The starting design is a 125-residue nanobody directed at a bilaterian L-fucose mutarotase. It sits against a surface of target loops and helices, which it meets with all three of its CDR loops.

Target sequence: MTEVDILADVNFPTSSICQCGPVEIRADGLGIPQLLEAILKLLPLDTYVESPAAVMELVPSDKERGLQTAVWKEYESILFRASCTKALAKIERFEFYERAKKAFAVVATGEMALYGNLILKKGVLALSPP

Starting nanobody: QVQLQESGGGLVQPGGSLRLSCAASGLQFYLYAMGWFRQAPGKEREFVAMINWGGGSTDYADSVKGRFTISRDNGKNTVYLQMDSLKPEDTAVYYCAARDSPYSDLTDPKYVDSWGQGTQVTVSS

The predicted pose of the binder on its target:
Amino acid sequence: MTEVDILADVNFPTSSICQCGPVEIRADGLGIPQLLEAILKLLPLDTYVESPAAVMELVPSDKERGLQTAVWKEYESILFRASCTKALAKIERFEFYERAKKAFAVVATGEMALYGNLILKKGVLALSPP
Amino acid sequence: QVQLQESGGGLVQPGGSLRLSCAASGLQFYLYAMGWFRQAPGKEREFVAMINWGGGSTDYADSVKGRFTISRDNGKNTVYLQMDSLKPEDTAVYYCAARDSPYSDLTDPKYVDSWGQGTQVTVSS
Repeated sequence: MTEVDILADVNFPTSSICQCGPVEIRADGLGIPQLLEAILKLLPLDTYVESPAAVMELVPSDKERGLQTAVWKEYESILFRASCTKALAKIERFEFYERAKKAFAVVATGEMALYGNLILKKGVLALSPP
Repeated sequence: QVQLQESGGGLVQPGGSLRLSCAASGLQFYLYAMGWFRQAPGKEREFVAMINWGGGSTDYADSVKGRFTISRDNGKNTVYLQMDSLKPEDTAVYYCAARDSPYSDLTDPKYVDSWGQGTQVTVSS
């Protein structure tokens, strides 16, 4: 079973979503890049899925105003160093929310970036013997 | 269809308090920034307060900071405006607003996607 987790920025409605099922984990003193790096040292992403890591796509008005998502470059760098070569997927806001409700856990962080929320699909049982 | 229904307006003396409520339907409430605007006679509709989709970030007009508090209850699809220390200058029709975005940092009325019908607040002795 692939575990789906959300690393949530400070703006995400973590408590509301976790009432739907996900386990709520608090990591308020951490940013998402630091947490992502630590997670990838412990558990690999699921390499059998097309999009093991995903962010929420900007809504039209935020695209139009030119909102920058510098933190996504940090995610891509960390993923690349962990040998994840698949692109960071971008999921439309309504679908992002639906996936979050079905996640195993939401980790609430102190990340301040707008659009900083990150979906991870971890392959806890995905490794094959050599 | 998005519907925003305000309540809680009325007549109050200077220094008094009111609590406005806005019940929202026809939207996935958790996905929207919500807010309050007001319009006094002969003036343009102006920003009062806005709250992001998770409730963790709020923005206020300078004229109401420290007196007004915006909040939301995502379980009840409701946004609130607690108005304390009311002044005659706060007299206006107050409008609930929804922005088709999670974020509260755009406060110009042109970025509002849905409006309520308005509720009158009158502050006079």

Residues are numbered sequentially along each chain, not by an antibody scheme. CDR1 rests on the target's helical residues Arg93, Phe94 and Tyr97. CDR2 meets the target loop around Asn11, while CDR3 reaches Asp62, Arg65, Arg93, Leu114 and Tyr115. All structures and binding outcomes here are computational estimates, and none has been measured. Each variant is built on and compared with the working design, the best one so far.

What does Gly56Ala do in CDR2, where the glycine only grazes the target's Val10? The change is predicted to be tolerated, with about the same binding, and the working design stays as it is. Alanine also just grazes Val10, so its methyl group probably adds little. Elsewhere, the binder's Tyr30 loses contact with the target's Ser16.

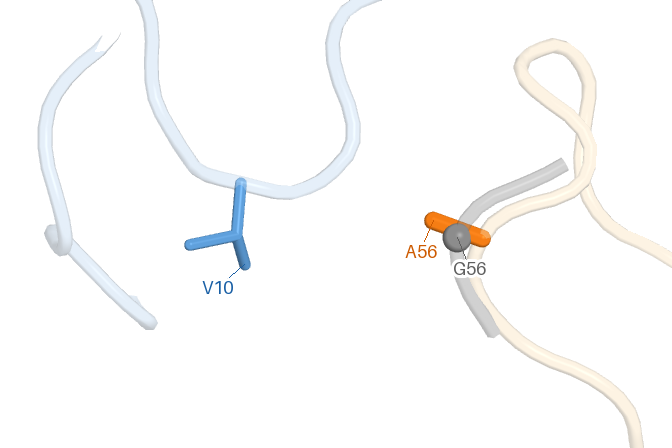
Gly56Ala beside the target's Val10, with the old residue in gray, the new one in orange and target residues in blue. Only one of the repeated predictions is pictured each time, with dashes for its possible hydrogen bonds; some don't hold up in repeat predictions, and the text doesn't count them.

The binder's Asp100, in CDR3, forms a salt bridge with the target's Arg93. How does Asp100Gln fare? It is predicted to be severely damaging, and no reliable bound arrangement emerges. Glutamine is longer and uncharged, so the missing charge pair is a likely cause.

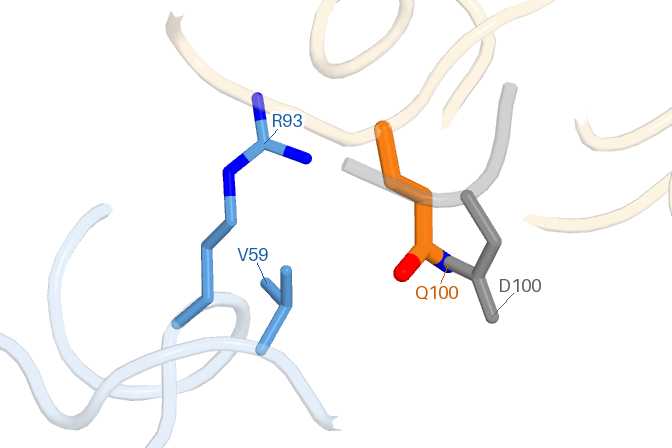
Asp100Gln with the target's Val59 and Arg93.

In CDR1, Leu31 lies against the target's Arg93, Phe94 and Tyr97, and its backbone hydrogen-bonds to Arg93. What follows from Leu31Thr? This variant is predicted to bind more tightly and becomes the working design. The smaller, more polar threonine keeps the same contacts, while the neighbouring Tyr30 leaves the target's Ser16. The contacts do not explain the gain.

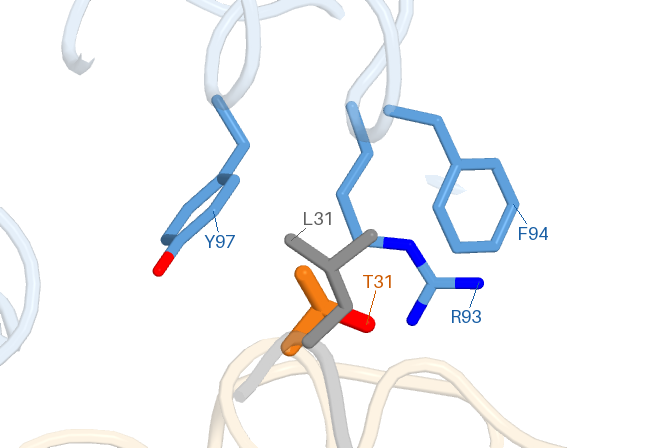
Leu31Thr with the target's Arg93, Phe94 and Tyr97.

What about Tyr103Phe in CDR3, where the tyrosine nestles against the target's Asn11, Leu114 and Tyr115 and hydrogen-bonds to the Tyr115 backbone? The modelled interface deteriorates sharply, leaving no dependable pose. Phenylalanine lacks only the hydroxyl, which suggests that this group's hydrogen bonding helps anchor the loop.

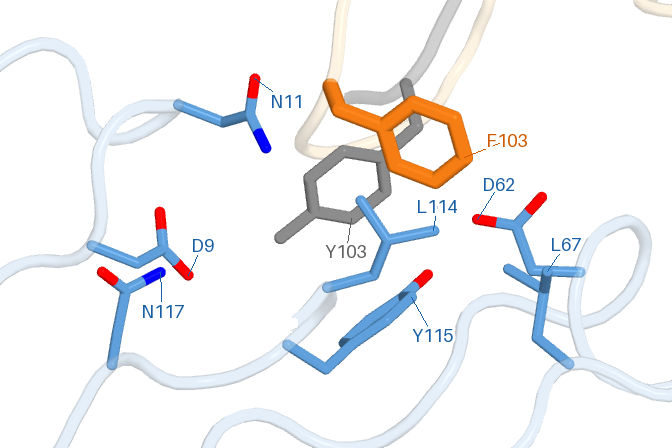
Tyr103Phe among target residues including Asn11, Leu114 and Tyr115.

Tyr30 in CDR1 now rests on the target's Tyr97. How does the interface respond to Tyr30Val? The change is expected to enhance affinity and is carried forward. Valine still meets Tyr97 and also reaches the target's Pro13, and the binder's Gln28 gains a hydrogen bond to the target's Glu98. A compact nonpolar side chain may fit between these two rings better than another large ring does.

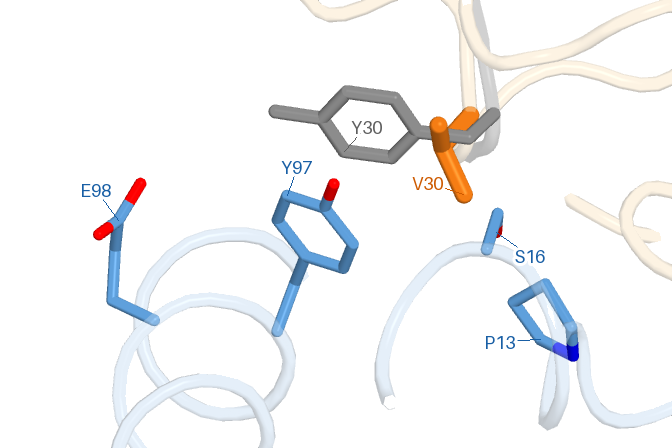
Tyr30Val with the target's Pro13, Ser16, Tyr97 and Glu98.

Gly54 in CDR2 makes a backbone-to-backbone hydrogen bond with the target's Asn11. What happens with Gly54Phe? The variant is predicted to bind far more weakly. The ring lies on the target's Asn11, Phe12 and Pro13, but the backbone bond disappears and the nanobody shifts. Despite new contacts elsewhere, the binder's Gln28 loses the target's Phe94 and Glu98, and Val30 loses Pro13. The close backbone approach probably leaves no room for a ring.

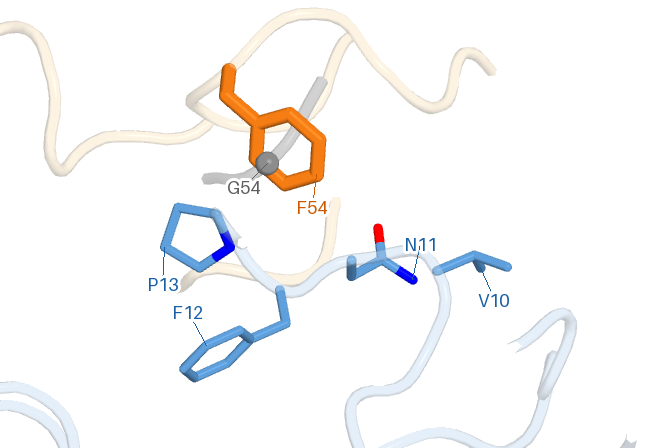
Gly54Phe beside the target loop from Val10 to Pro13.

What does Asp100Gly make of the CDR3 position that pairs with the target's Arg93? It is expected to reduce affinity drastically, and the complex cannot be modelled with confidence. Glycine may loosen the loop, but it shares with glutamine the absence of a negative charge, again pointing to the salt bridge.

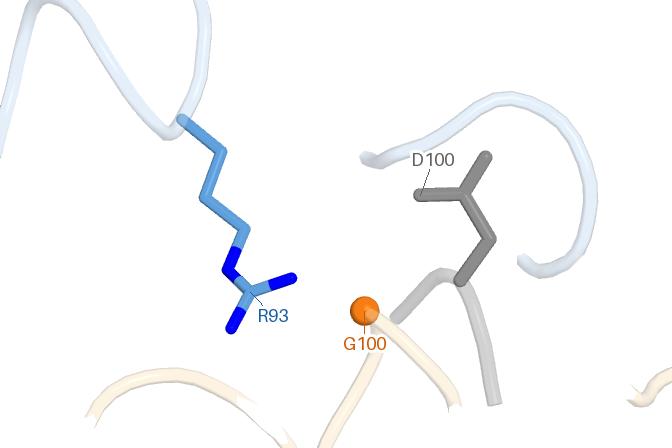
Asp100Gly with the target's Arg93.

The binder's Asn52, in CDR2, sits against the target's Asn11 and hydrogen-bonds to it. Where does Asn52Lys lead? It is predicted to diminish binding greatly. Lysine only brushes the target's Asn11 and Leu114. In CDR3, Tyr103 trades its bond to the target's Tyr115 backbone for other contacts, and Asp105 and Leu106 both lose the target's Arg65. The long, charged chain seems to fit poorly and to disturb the adjacent loop.

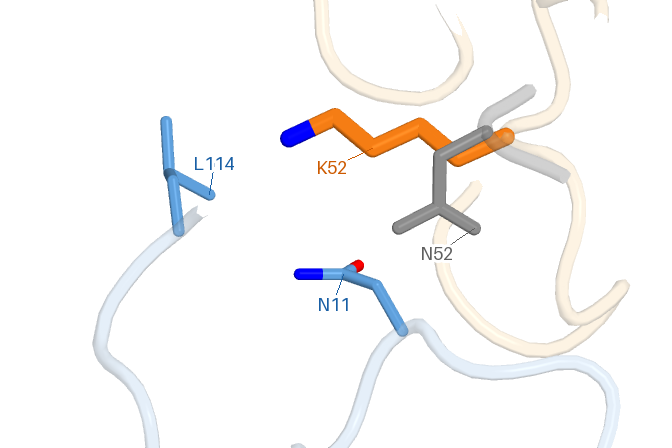
Asn52Lys with the target's Asn11 and Leu114.

How does Tyr103Met turn out, replacing the CDR3 tyrosine that touches the target's Asn11 and Leu114 and bonds to the Tyr115 backbone? The change is predicted to be highly damaging, with no convincing docked structure. Methionine offers nonpolar bulk but, like phenylalanine, no hydroxyl, so bulk alone appears insufficient.

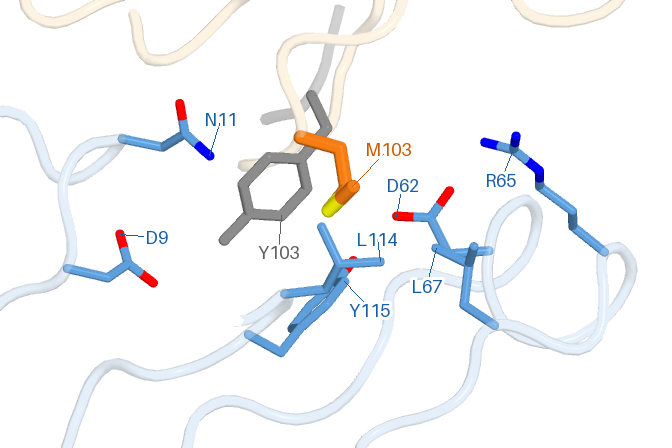
Tyr103Met among target residues including Asn11, Leu114 and Tyr115.

Pro102 in CDR3 leans on the target's Arg93. What is the effect of Pro102Gly? The variant is predicted to bind more weakly. Glycine makes no lasting target contact, and new hydrogen bonds from the binder's Thr31 and Tyr103 do not compensate. Proline probably contributes both a contact surface and a stiff backbone.

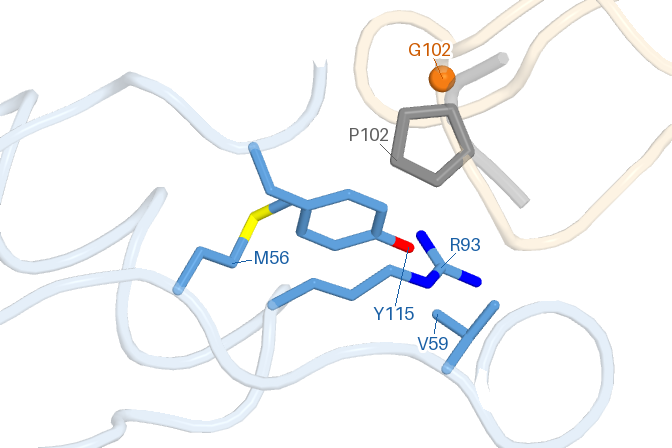
Pro102Gly with the target's Met56, Val59, Arg93 and Tyr115.

Thr31 in CDR1 contacts the target's Arg93, Phe94 and Tyr97, with a backbone bond to Arg93. What does Thr31Leu do, restoring the original residue now that Val30 is its neighbour? It is predicted to boost binding and joins the working design. Leucine keeps the same contacts, although the binder's Gln28 loses its bond to the target's Glu98. Threonine was preferred beside Tyr30, so the best choice may depend on the neighbour, but the contacts give no clear reason for the reversal.

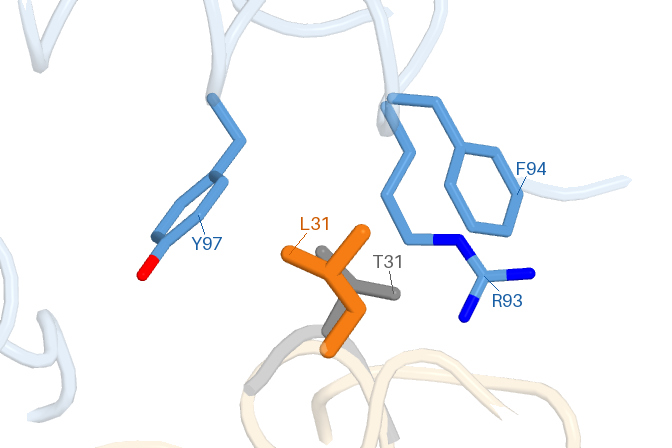
Thr31Leu with the target's Arg93, Phe94 and Tyr97.

How does Pro102Met compare with the CDR3 proline resting on the target's Arg93? The modelled interface deteriorates badly. Methionine touches the target's Met56 and Tyr115 as well as Arg93, yet the binder's Leu31 no longer lies against Arg93, and Leu106 leaves the target's Arg65. A wider reach apparently cannot replace the shape that proline gives the loop.

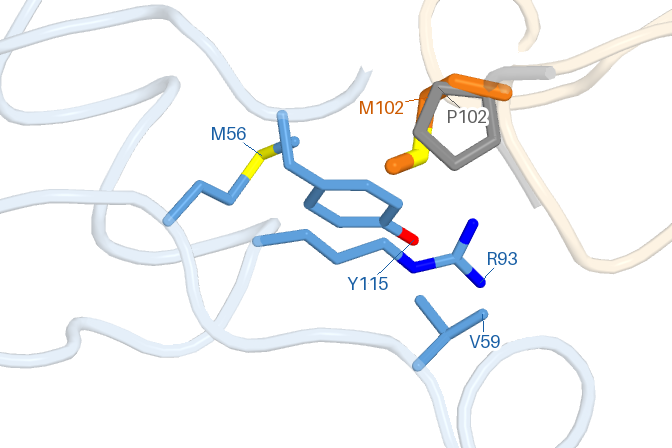
Pro102Met with the target's Met56, Val59, Arg93 and Tyr115.

What comes of Gly54Arg, at the CDR2 glycine whose backbone pairs with the target's Asn11? Affinity is expected to fall steeply. Arginine bonds to the backbone of the target's Phe12 instead, and the nanobody moves. CDR3 gains contacts, but Val30 leaves the target's Pro13 and Tyr97, and Leu31 no longer rests on Arg93. Since chemically different side chains both displace the binder, size is the likely problem.

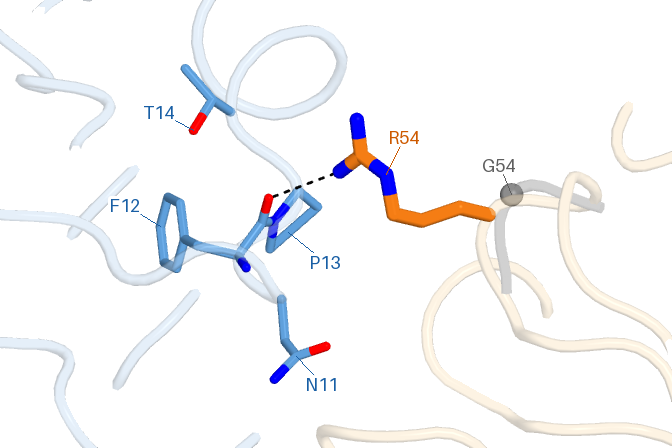
Gly54Arg beside the target's Asn11, Phe12, Pro13 and Thr14, with the old binder laid onto the new pose.

Tyr32 in CDR1 makes only glancing contact with the target's Arg93 and Phe94. What should we expect from Tyr32Asp? It is predicted to be very damaging, and no trustworthy pose is found. Such light contacts do not account for this. The ring may support the binder's own loops, or a charge may be unwelcome near Phe94.

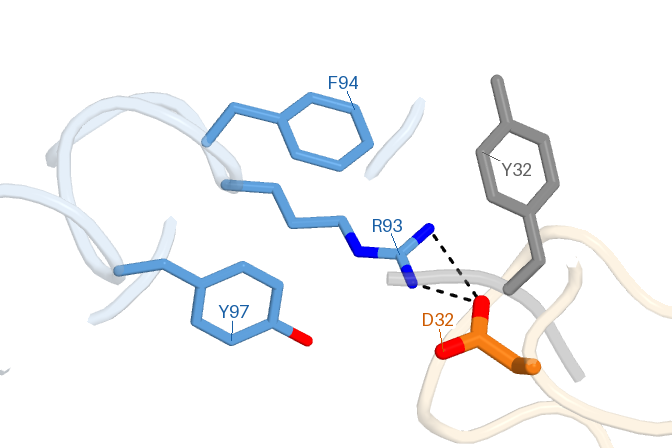
Tyr32Asp with the target's Arg93, Phe94 and Tyr97.

The binder's Leu106, in CDR3, lies against the target's Arg65. How does Leu106Tyr do? It is predicted to diminish binding severely, with the nanobody's placement left uncertain. Tyrosine can stack on arginine, but here its larger, rigid side chain may not fit where leucine does.

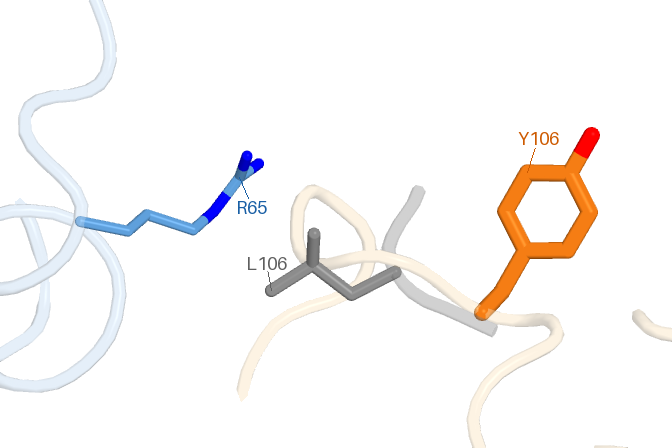
Leu106Tyr with the target's Arg65.

What happens when Asn52Ser replaces the CDR2 asparagine that touches and hydrogen-bonds to the target's Asn11? The modelled interface improves, and the change is kept. Serine preserves both interactions, and the binder's Tyr32 now settles against the target's Phe94. A shorter polar side chain may let the surfaces sit closer without sacrificing the bond.

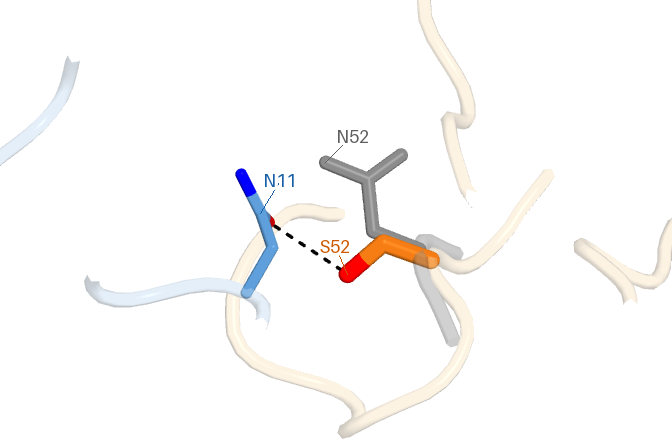
Asn52Ser with the target's Asn11.

What does Pro102Val bring to CDR3, in place of the proline that contacts the target's Arg93? The variant is predicted to bind much more weakly. Valine meets the target's Tyr115 rather than Arg93, and the binder's Tyr32 comes off the target's Phe94. Valine is close to proline in size, so this result, with those for glycine and methionine, suggests that the ring's constraint on the backbone matters.

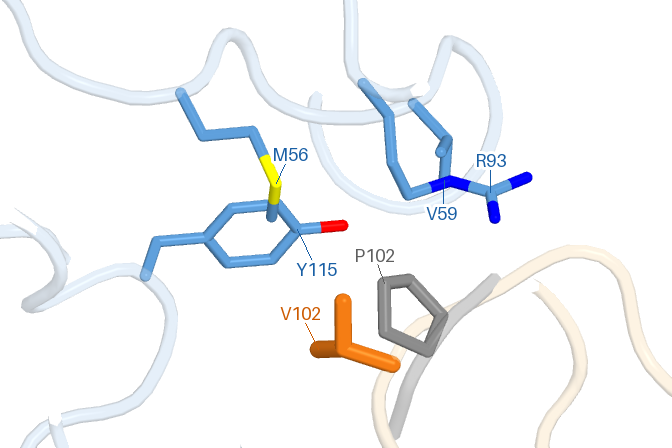
Pro102Val with the target's Met56, Val59, Arg93 and Tyr115.

Ser52 in CDR2 touches the target's Asn11 and hydrogen-bonds to it. How does Ser52Tyr fare? It is expected to reduce affinity substantially. Tyrosine lies on the target's Asn11 and Leu114 but loses the hydrogen bond. CDR3 finds new bonds, yet Tyr103 loses the target's Tyr115 backbone and Leu106 loses Arg65, as with lysine. Large residues here probably crowd CDR3.

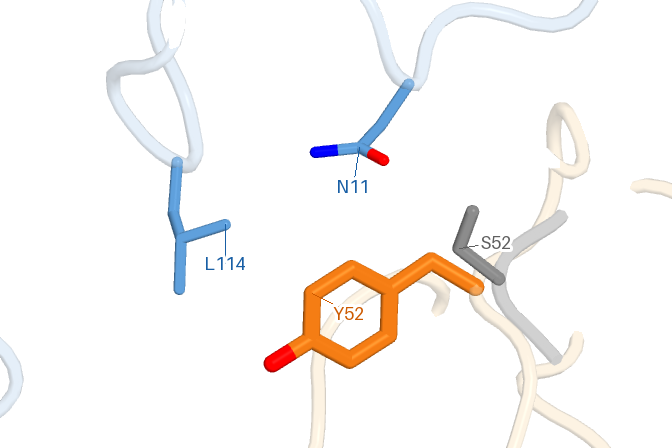
Ser52Tyr with the target's Asn11 and Leu114.

The best design overall carries Tyr30Val/Asn52Ser, with position 31 back at leucine. Its interface is modelled with confidence, and it is predicted to bind far more tightly than the start. It also shows hydrogen bonds from the binder's Ser57 to the target's Asn11, and from framework residue Asn74 to the target's Ser16.

Final nanobody: QVQLQESGGGLVQPGGSLRLSCAASGLQFVLYAMGWFRQAPGKEREFVAMISWGGGSTDYADSVKGRFTISRDNGKNTVYLQMDSLKPEDTAVYYCAARDSPYSDLTDPKYVDSWGQGTQVTVSS

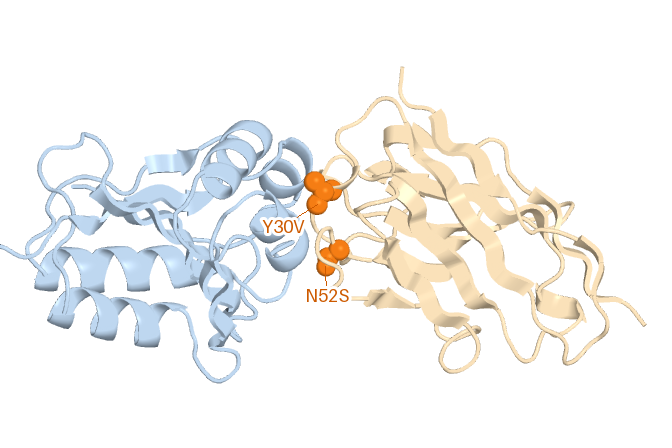
The final complex, with the target in pale blue, the binder in pale orange and the side chains that differ from the start as orange spheres.

Against this target, the predictions favor a CDR3 with negatively charged Asp100 facing the target's Arg93, rigid Pro102 beside it, Tyr103 bonding to the target's Tyr115 backbone, and Leu106 against the target's Arg65. Salt bridges from the binder's Arg99 to the target's Asp62, and from Asp105 to Arg65, are also present, though neither binder residue was varied.

Around the target's Asn11, the predictions favor a small hydrogen-bonding residue at binder position 52 and glycine at 54, flanking the unvaried Trp53. Along the target's Phe94 and Tyr97, they favor compact Val30, leucine at 31 when paired with it, and the ring of Tyr32. They argue against bulk at 52, 54 or 106, aspartate at 32, and removal of the charge at 100, the proline at 102 or the hydroxyl at 103. New contacts are a poor guide when they come at the cost of these existing ones.